# Editing a nanobody against a multi-ubiquitin domain protein

The target is a multi-ubiquitin domain-containing protein from Bradyrhizobium, possibly just one domain of it.

Target sequence: MTSQAIEDTEKKPDDHGKDFVEVSIDGKPKSIHRGSYTLPDLKQALGVDASLDLDVIEKDGAFHTIGDNERTTVKEGEKFISHVKKGGSS

Starting nanobody: QVQLQESGGGLVQPGGSLRLSCAASGTIVSLSSMGWYRQAPGKERELVASIYFRDYTIYAESVEGRFTISRDNVKNTLYLQMNSLKPEDTAMYYCRDLGTNSWGQGTQVTVSS

Co-folded model of the target and the binder:
Amino acid sequence: MTSQAIEDTEKKPDDHGKDFVEVSIDGKPKSIHRGSYTLPDLKQALGVDASLDLDVIEKDGAFHTIGDNERTTVKEGEKFISHVKKGGSS
Amino acid sequence: QVQLQESGGGLVQPGGSLRLSCAASGTIVSLSSMGWYRQAPGKERELVASIYFRDYTIYAESVEGRFTISRDNVKNTLYLQMNSLKPEDTAMYYCRDLGTNSWGQGTQVTVSS
Repeated sequence: MTSQAIEDTEKKPDDHGKDFVEVSIDGKPKSIHRGSYTLPDLKQALGVDASLDLDVIEKDGAFHTIGDNERTTVKEGEKFISHVKKGGSS
Repeated sequence: QVQLQESGGGLVQPGGSLRLSCAASGTIVSLSSMGWYRQAPGKERELVASIYFRDYTIYAESVEGRFTISRDNVKNTLYLQMNSLKPEDTAMYYCRDLGTNSWGQGTQVTVSS
């Protein structure tokens, strides 16, 4: 048996097409589709409870708490942190 | 608004250690998102270490394993323990409150024989 047979495990599709990027959520890697998300869709894609706030961390260390009506463009290497809301919401 | 004051910088030999402190005062809501930054002459200011909710920390690759960020919420103080210092760690070090986007004035660290 050759390495060709191992290569032919027939799991060809998908795994690292440009449609998927790796991000971090609460320090754990996650693969999700690249592109623009509403906050509810982003939480669902990241597996974050709808009741939590979601921050995105920039490469320079700054963070931004994503607003309820804000769209987020997800790119390779984005880092997200979830946390309980700091009182009040809307 | 928060006021930040760094201390603990100085001159140290290669391989030595320093502990930087950043005392926070004023109308402080929390030290939940804080960072240490540094800027060497001729270089862009760069993140050294940051700490967020859930004690999530980020370190620059160049300092990982040598530096440790921590905070003391009773004293409202952020720390940076710097071990195994190298000449390339020479820079002005700044504390930043990431929630209010406030900066301290900086403390100089110089690693030289």

The site consists of strands and adjoining loops, where the target's hydrophobic Ile57, Phe63 and Ile81 lie among polar residues such as Asp26 and Asp60. The nanobody meets it with its CDR loops and framework residues Tyr37 and Leu47.

All structures and binding outcomes here come from computation, not measurement. Numbering is sequential along each chain rather than by an antibody scheme. Edited residues belong to the nanobody and their contact partners to the target. Each mutant is built on, and compared with, the running best.

## Arg54Leu, Ile58Leu, Gly99Phe

In CDR2, Arg54 forms a salt bridge with Asp26 and hydrogen-bonds to Ser82, while Ile58 touches Ile57. Gly99 in CDR3 grazes Phe63. With these edits, the complex is predicted to form less readily. Leu58 adds Lys79 and Phe99 rests on Phe63, but these gains probably cannot repay the polar bonds that Leu54 loses.

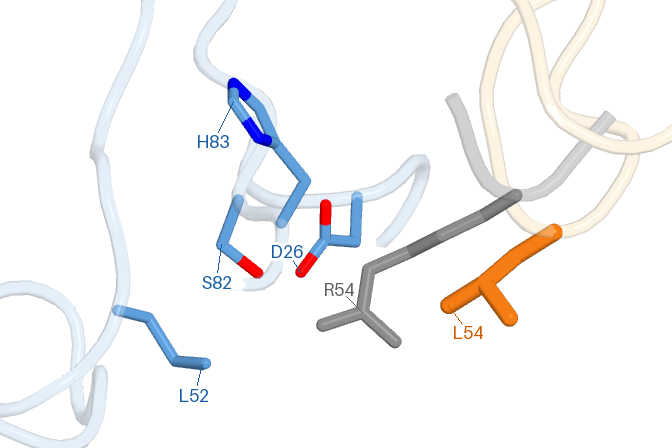
Arg54Leu near target Asp26 and Ser82, with the old side chain gray, the new one orange and target residues blue. The close-ups each come from a single predicted structure, whose polar contacts are dashed; the text follows the consensus of the predictions, so the two can differ.

## Tyr52Arg, Phe53His, Arg96Tyr

In CDR2, Tyr52 touches Ile57 and hydrogen-bonds to the Gly61 backbone, and Phe53 covers Ile81 and His83. Arg96 in CDR3 brushes Asp60 and Ala62. The mutant shows far poorer predicted binding and cannot be placed reliably. More polar side chains may suit the isoleucines badly.

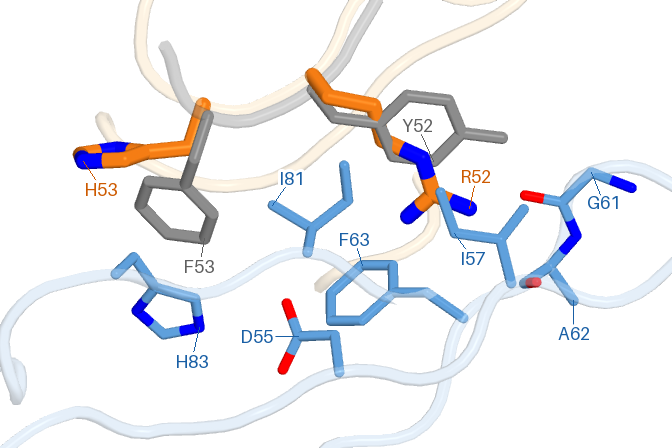
Tyr52Arg and Phe53His, overlaid on the earlier pose, near target Ile57 and Ile81.

## Ser33Pro, Leu98Tyr

Ser33 in CDR1 touches Phe63, and Leu98 in CDR3 touches Gly61 and Phe63. The edits leave the nanobody a stronger predicted binder, and this mutant becomes the running best. Pro33 keeps its contact, while Tyr98 adds Ala62 and a hydrogen bond to the Gly61 backbone. Nearby, Phe53 reaches Phe63 and Arg96 gains a salt bridge with Asp60. Tyrosine's ring and polar group plausibly suit this strand, and proline may stiffen CDR1.

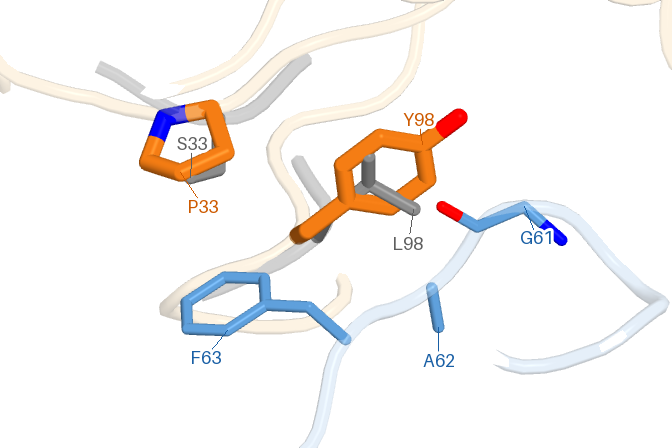
Leu98Tyr and Ser33Pro beside target Gly61, Ala62 and Phe63.

## Leu31Tyr, Phe53Leu, Ile58Val

Leu31 in CDR1 has no stable partner, Phe53 spans Phe63, Ile81 and His83, and Ile58 touches Ile57 and Lys79. The complex is expected to form far less readily, and its arrangement is uncertain. Smaller side chains at 53 and 58 may leave gaps.

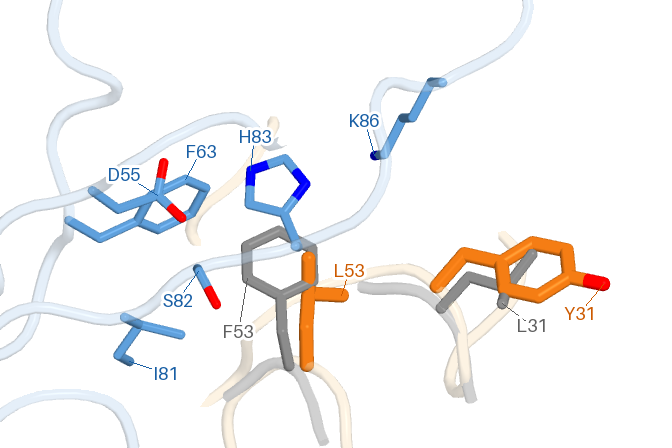
Phe53Leu and Leu31Tyr, overlaid on the earlier pose, near target His83 and Lys86.

## Leu31Asn, Phe53Tyr, Tyr56His

Alongside the unpartnered Leu31 and the ring of Phe53, this mutant changes CDR2's Tyr56, which lies against Gly27, Ile57 and Ile81. It shows much poorer modelled binding. Asn31 finds no partner, Tyr53 keeps only His83, and His56 touches Asp26 and Ile81. Reduced hydrophobic cover is a likely cost.

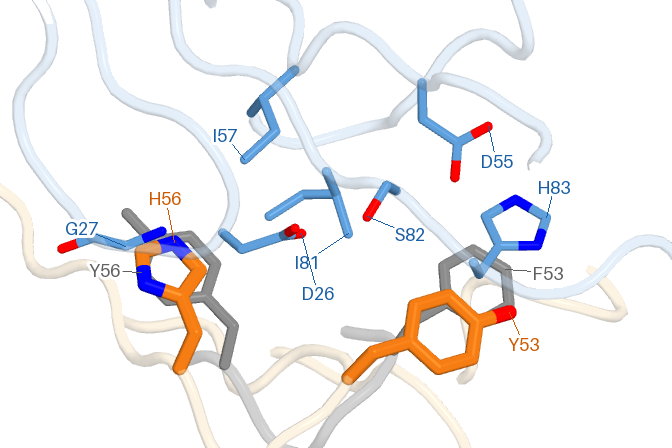
Phe53Tyr and Tyr56His near target Asp26, Ile81 and His83.

## Phe53Tyr, Tyr56Val, Ile58Leu

Phe53 and Tyr56 share Ile81, while Ile58 meets Ile57 and Lys79. These edits yield a stronger predicted binder, the new running best. Tyr53 retains Phe63, Ile81 and His83, Val56 fits against Asp26, Gly27 and Ile81, and Leu58 keeps Lys79. Tyr53 was also in the previous mutant, so its neighbours evidently matter: compact, nonpolar valine may let the ring settle where histidine does not.

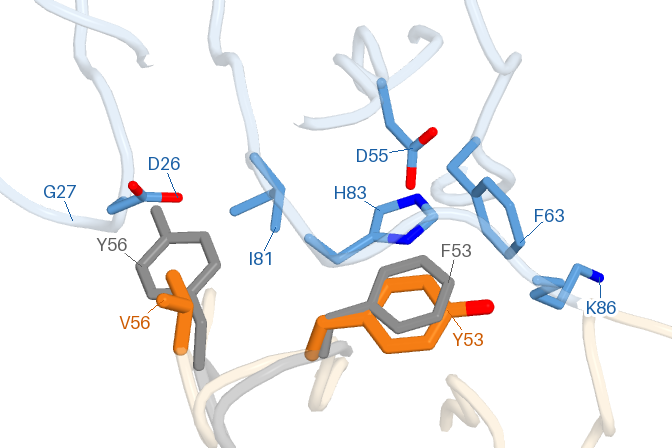
Phe53Tyr and Tyr56Val near target Gly27, Phe63 and Ile81.

## Leu58Asp, Arg96Lys, Tyr98Trp

Leu58 touches Lys79, Arg96 pairs with Asp60, and Tyr98 lines Gly61 through Phe63. The complex is predicted to form far less readily, with no dependable geometry. Tryptophan may be too bulky, and lysine may not reproduce arginine's pairing.

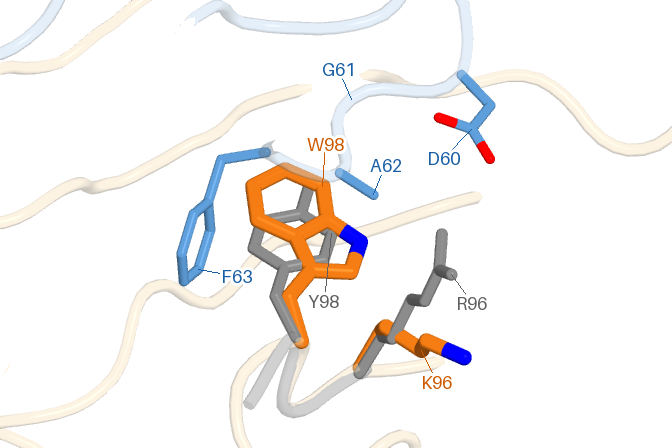
Tyr98Trp and Arg96Lys, overlaid on the earlier pose, near target Asp60 and Phe63.

## Tyr52Ser, Val56Ile, Arg96His

Tyr52 covers Ile57 and Ile81 and bonds to Gly61, Val56 adjoins Gly27, and Arg96 pairs with Asp60. Computed binding is far poorer, and no clear complex emerges. Serine probably leaves a cavity, while histidine is short and mostly uncharged.

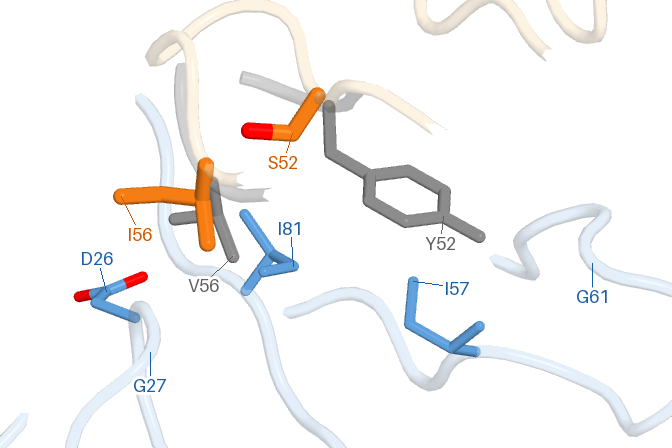
Val56Ile and Tyr52Ser, overlaid on the earlier pose, near target Gly27, Ile57 and Ile81.

## Arg54Asn, Val56Tyr, Arg96Leu

Arg54 and Arg96 pair with Asp26 and Asp60 respectively, and Val56 touches Asp26, Gly27 and Ile81. The edits leave a weaker predicted binder. Tyr56 regains Ile57, but Asn54 keeps only the bond to the Ser82 backbone and Leu96 has no lasting contact. The lost salt bridges are the likeliest cause.

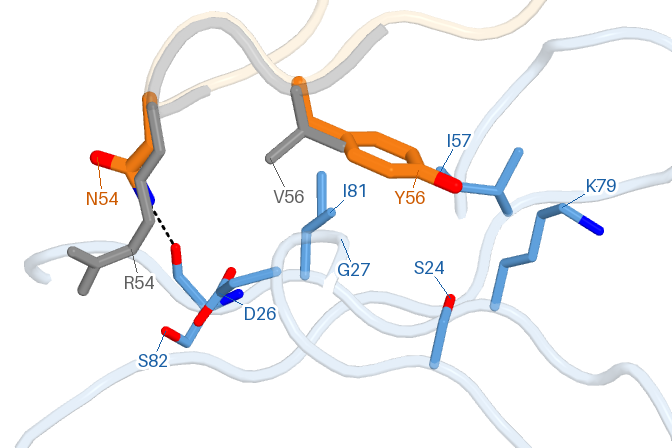
Val56Tyr and Arg54Asn near target Asp26, Ile57 and Ser82.

## Pro33Ile, Tyr53Asn, Tyr98Thr

All three original residues touch Phe63. The complex is expected to form much less readily and cannot be modelled with confidence. Removing both rings probably uncovers this hydrophobic patch.

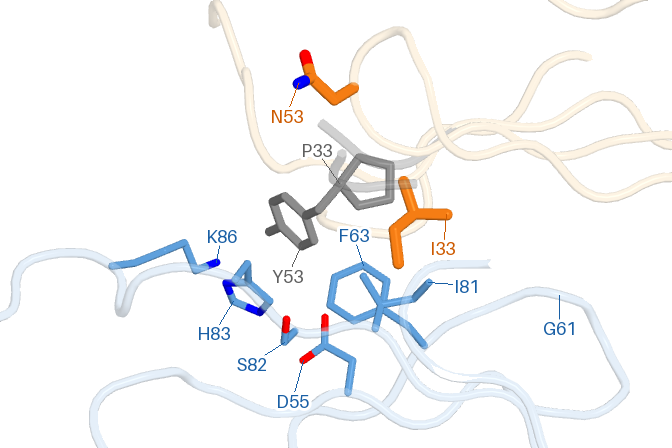
Tyr53Asn and Pro33Ile, overlaid on the earlier pose, near target Phe63 and His83.

## Tyr53Arg, Val56Phe

Tyr53 spans Phe63, Ile81 and His83, with Val56 also on Ile81. The mutant shows far poorer predicted binding. Phe56 adds Ile57, but Arg53 abandons the ring's contacts for Asp26 and the Ser82 backbone, and Arg54 loses its bonds to Ser82. The arginines appear to compete, so the new salt bridge comes at a price.

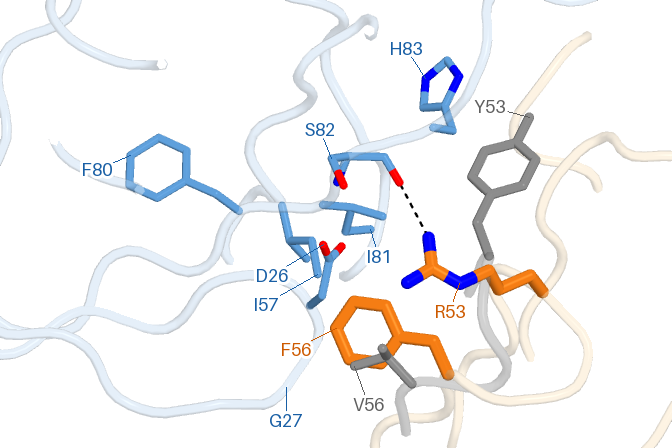
Val56Phe and Tyr53Arg near target Asp26, Ile81 and Ser82.

## Tyr53His, Arg54Asn

Tyr53 covers Phe63, Ile81 and His83, while Arg54 holds Asp26 and Ser82. The result is a weaker modelled binder. His53 reaches only His83 and Asn54 only the Ser82 backbone, suggesting both are too small to span their sites.

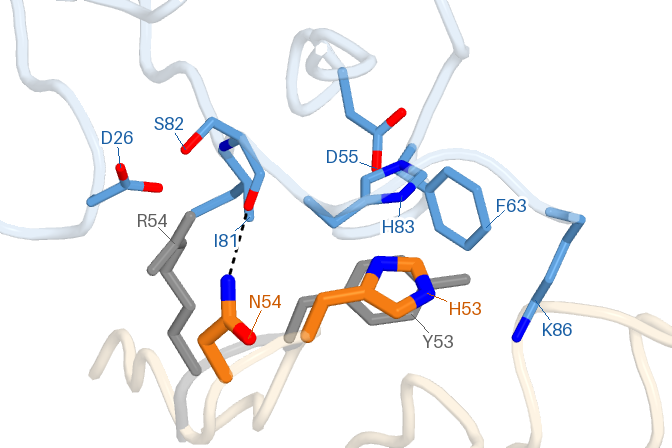
Tyr53His and Arg54Asn near target Asp26, Ser82 and His83.

## Pro33Trp, Tyr53Leu, Tyr98Val

These positions again surround Phe63. The complex is predicted to form far less readily, and its structure is unresolved. Tryptophan may crowd position 33 while the smaller replacements leave the target uncovered.

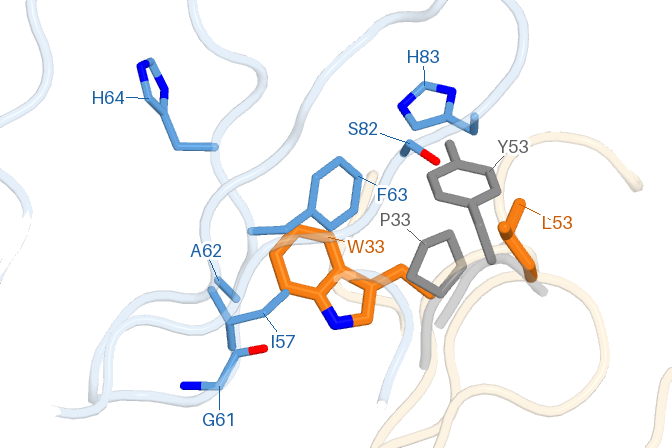
Tyr53Leu and Pro33Trp, overlaid on the earlier pose, near target Phe63 and His83.

## Tyr53Lys, Leu58His, Gly99Glu

Tyr53 spans Phe63, Ile81 and His83, Leu58 meets Lys79, and Gly99 skims Phe63. Expected binding is much poorer. His58 keeps Lys79 and Glu99 touches Phe63, but Lys53 retains only His83. Lost aromatic cover may be responsible, and Glu99 could also be repelled by the target's acidic residues.

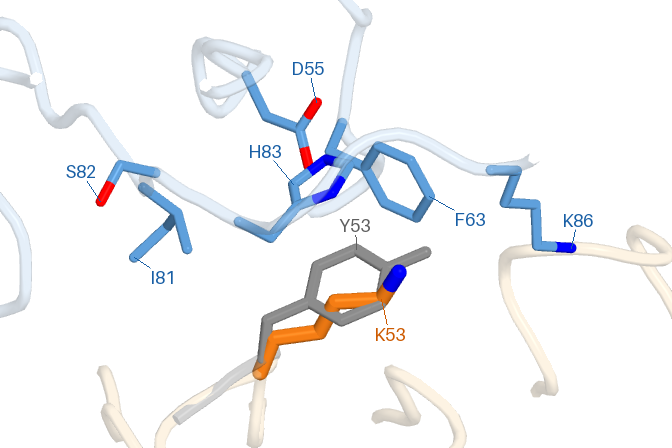
Tyr53Lys near target Phe63, Ile81 and His83.

## Tyr52Leu, Tyr53Phe, Gly99Tyr

Tyr52 bonds to Gly61 and shares Ile81 with Tyr53, while Gly99 lies at the edge of Phe63. The edits leave a far weaker predicted binder with no trustworthy placement. Phe53 served in earlier designs, so suspicion falls on the lost Tyr52 or the added bulk at 99.

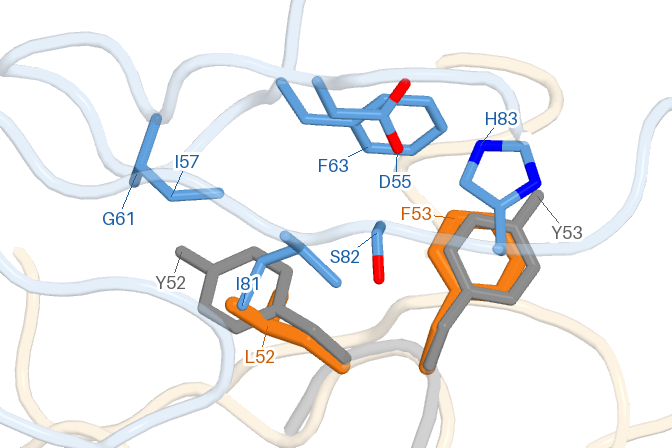
Tyr53Phe and Tyr52Leu, overlaid on the earlier pose, near target Ile57, Gly61 and Ile81.

## Pro33Gln, Val56Glu, Arg96Asn

Pro33 touches Phe63, Val56 adjoins Asp26, and Arg96 pairs with Asp60. The complex is computed to form far less readily, without a settled orientation. Glu56 would probably repel Asp26, and neutral Asn96 cannot make a salt bridge.

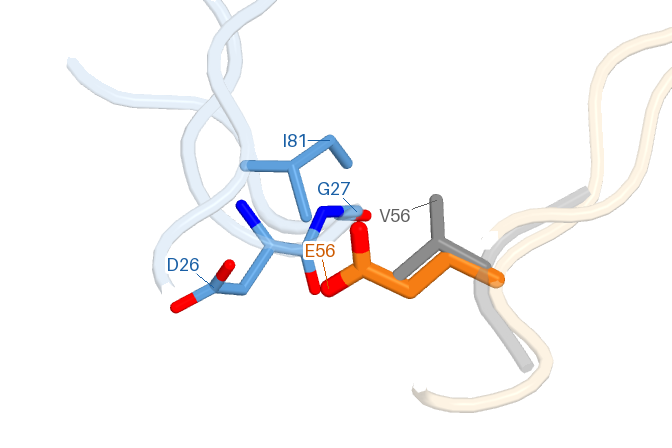
Val56Glu, overlaid on the earlier pose, near target Asp26, Gly27 and Ile81.

## Tyr53Asp, Val56Ile

Both original residues rest on Ile81. The mutant shows far poorer predicted binding, and its contacts cannot be assigned. A short acid seems ill suited to a hydrophobic patch near the target's Asp55, though Ile56 may contribute too.

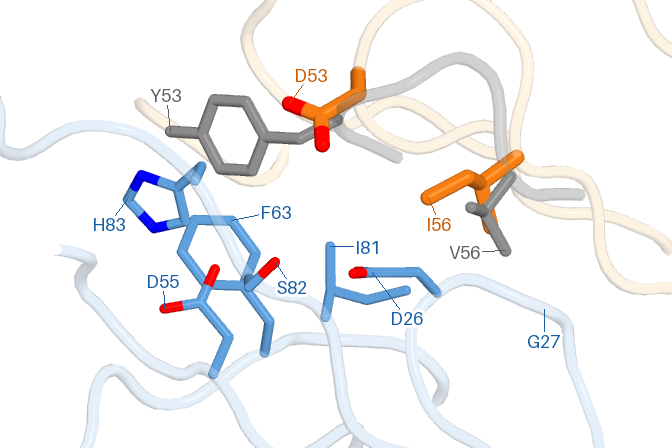
Tyr53Asp and Val56Ile, overlaid on the earlier pose, near target Asp55 and Ile81.

## Leu31Glu, Arg54His, Gly99Arg

Leu31 lacks a partner, Arg54 holds Asp26 and Ser82, and Gly99 only brushes Phe63. The edits give a stronger predicted binder, which becomes the running best. Glu31 forms a salt bridge with Lys86, and Arg99 lies against Phe63. His54 gives up the salt bridge but, unlike leucine or asparagine, keeps both close contact with Asp26 and the Ser82 backbone bond. The new contacts plausibly outweigh that loss, although no edit is tested alone.

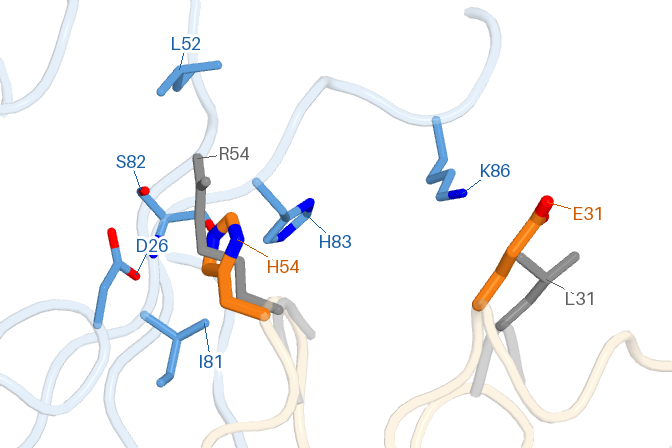
Arg54His and Leu31Glu near target Asp26, Ser82 and Lys86.

## What the target wants from a binder

The best design overall carries Leu31Glu, Ser33Pro, Phe53Tyr, Arg54His, Tyr56Val, Ile58Leu, Leu98Tyr and Gly99Arg. It is predicted to bind far better than the starting nanobody, with a confidently modelled interface.

Final sequence: QVQLQESGGGLVQPGGSLRLSCAASGTIVSESPMGWYRQAPGKERELVASIYYHDVTLYAESVEGRFTISRDNVKNTLYLQMNSLKPEDTAMYYCRDYRTNSWGQGTQVTVSS

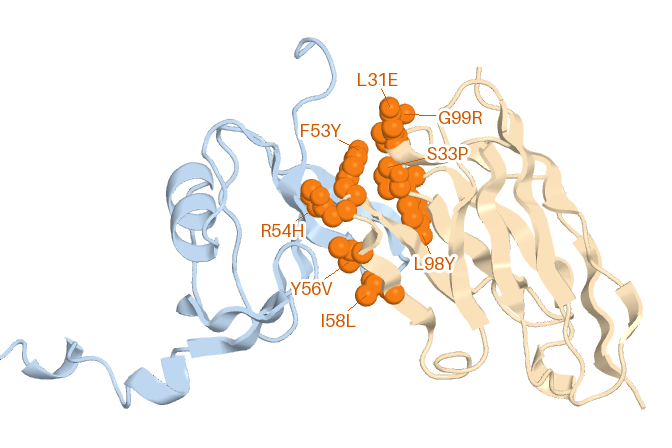
The final complex, with the target pale blue, the nanobody pale orange and side chains that differ from the start as orange spheres.

The predictions favor an aromatic core: binder Tyr52 over Ile57 and Ile81 with a hydrogen bond to Gly61, tyrosine or phenylalanine at 53 over Ile81 and His83, and Tyr98 along Gly61 through Phe63. Pro33 and Arg99 add cover on Phe63, while nonpolar Val56 and Leu58 fill in beside Ile81 and Lys79.

At the rim, they favor complementary polar groups: binder Glu31 for Lys86, Arg96 and Tyr37 for Asp60, and histidine or arginine at 54 to reach both Asp26 and Ser82.

They disfavor replacing the core rings with small or charged side chains, removing Arg96, and placing an acid beside the target's Asp26. Because every mutant combines edits, these preferences are inferences from combinations.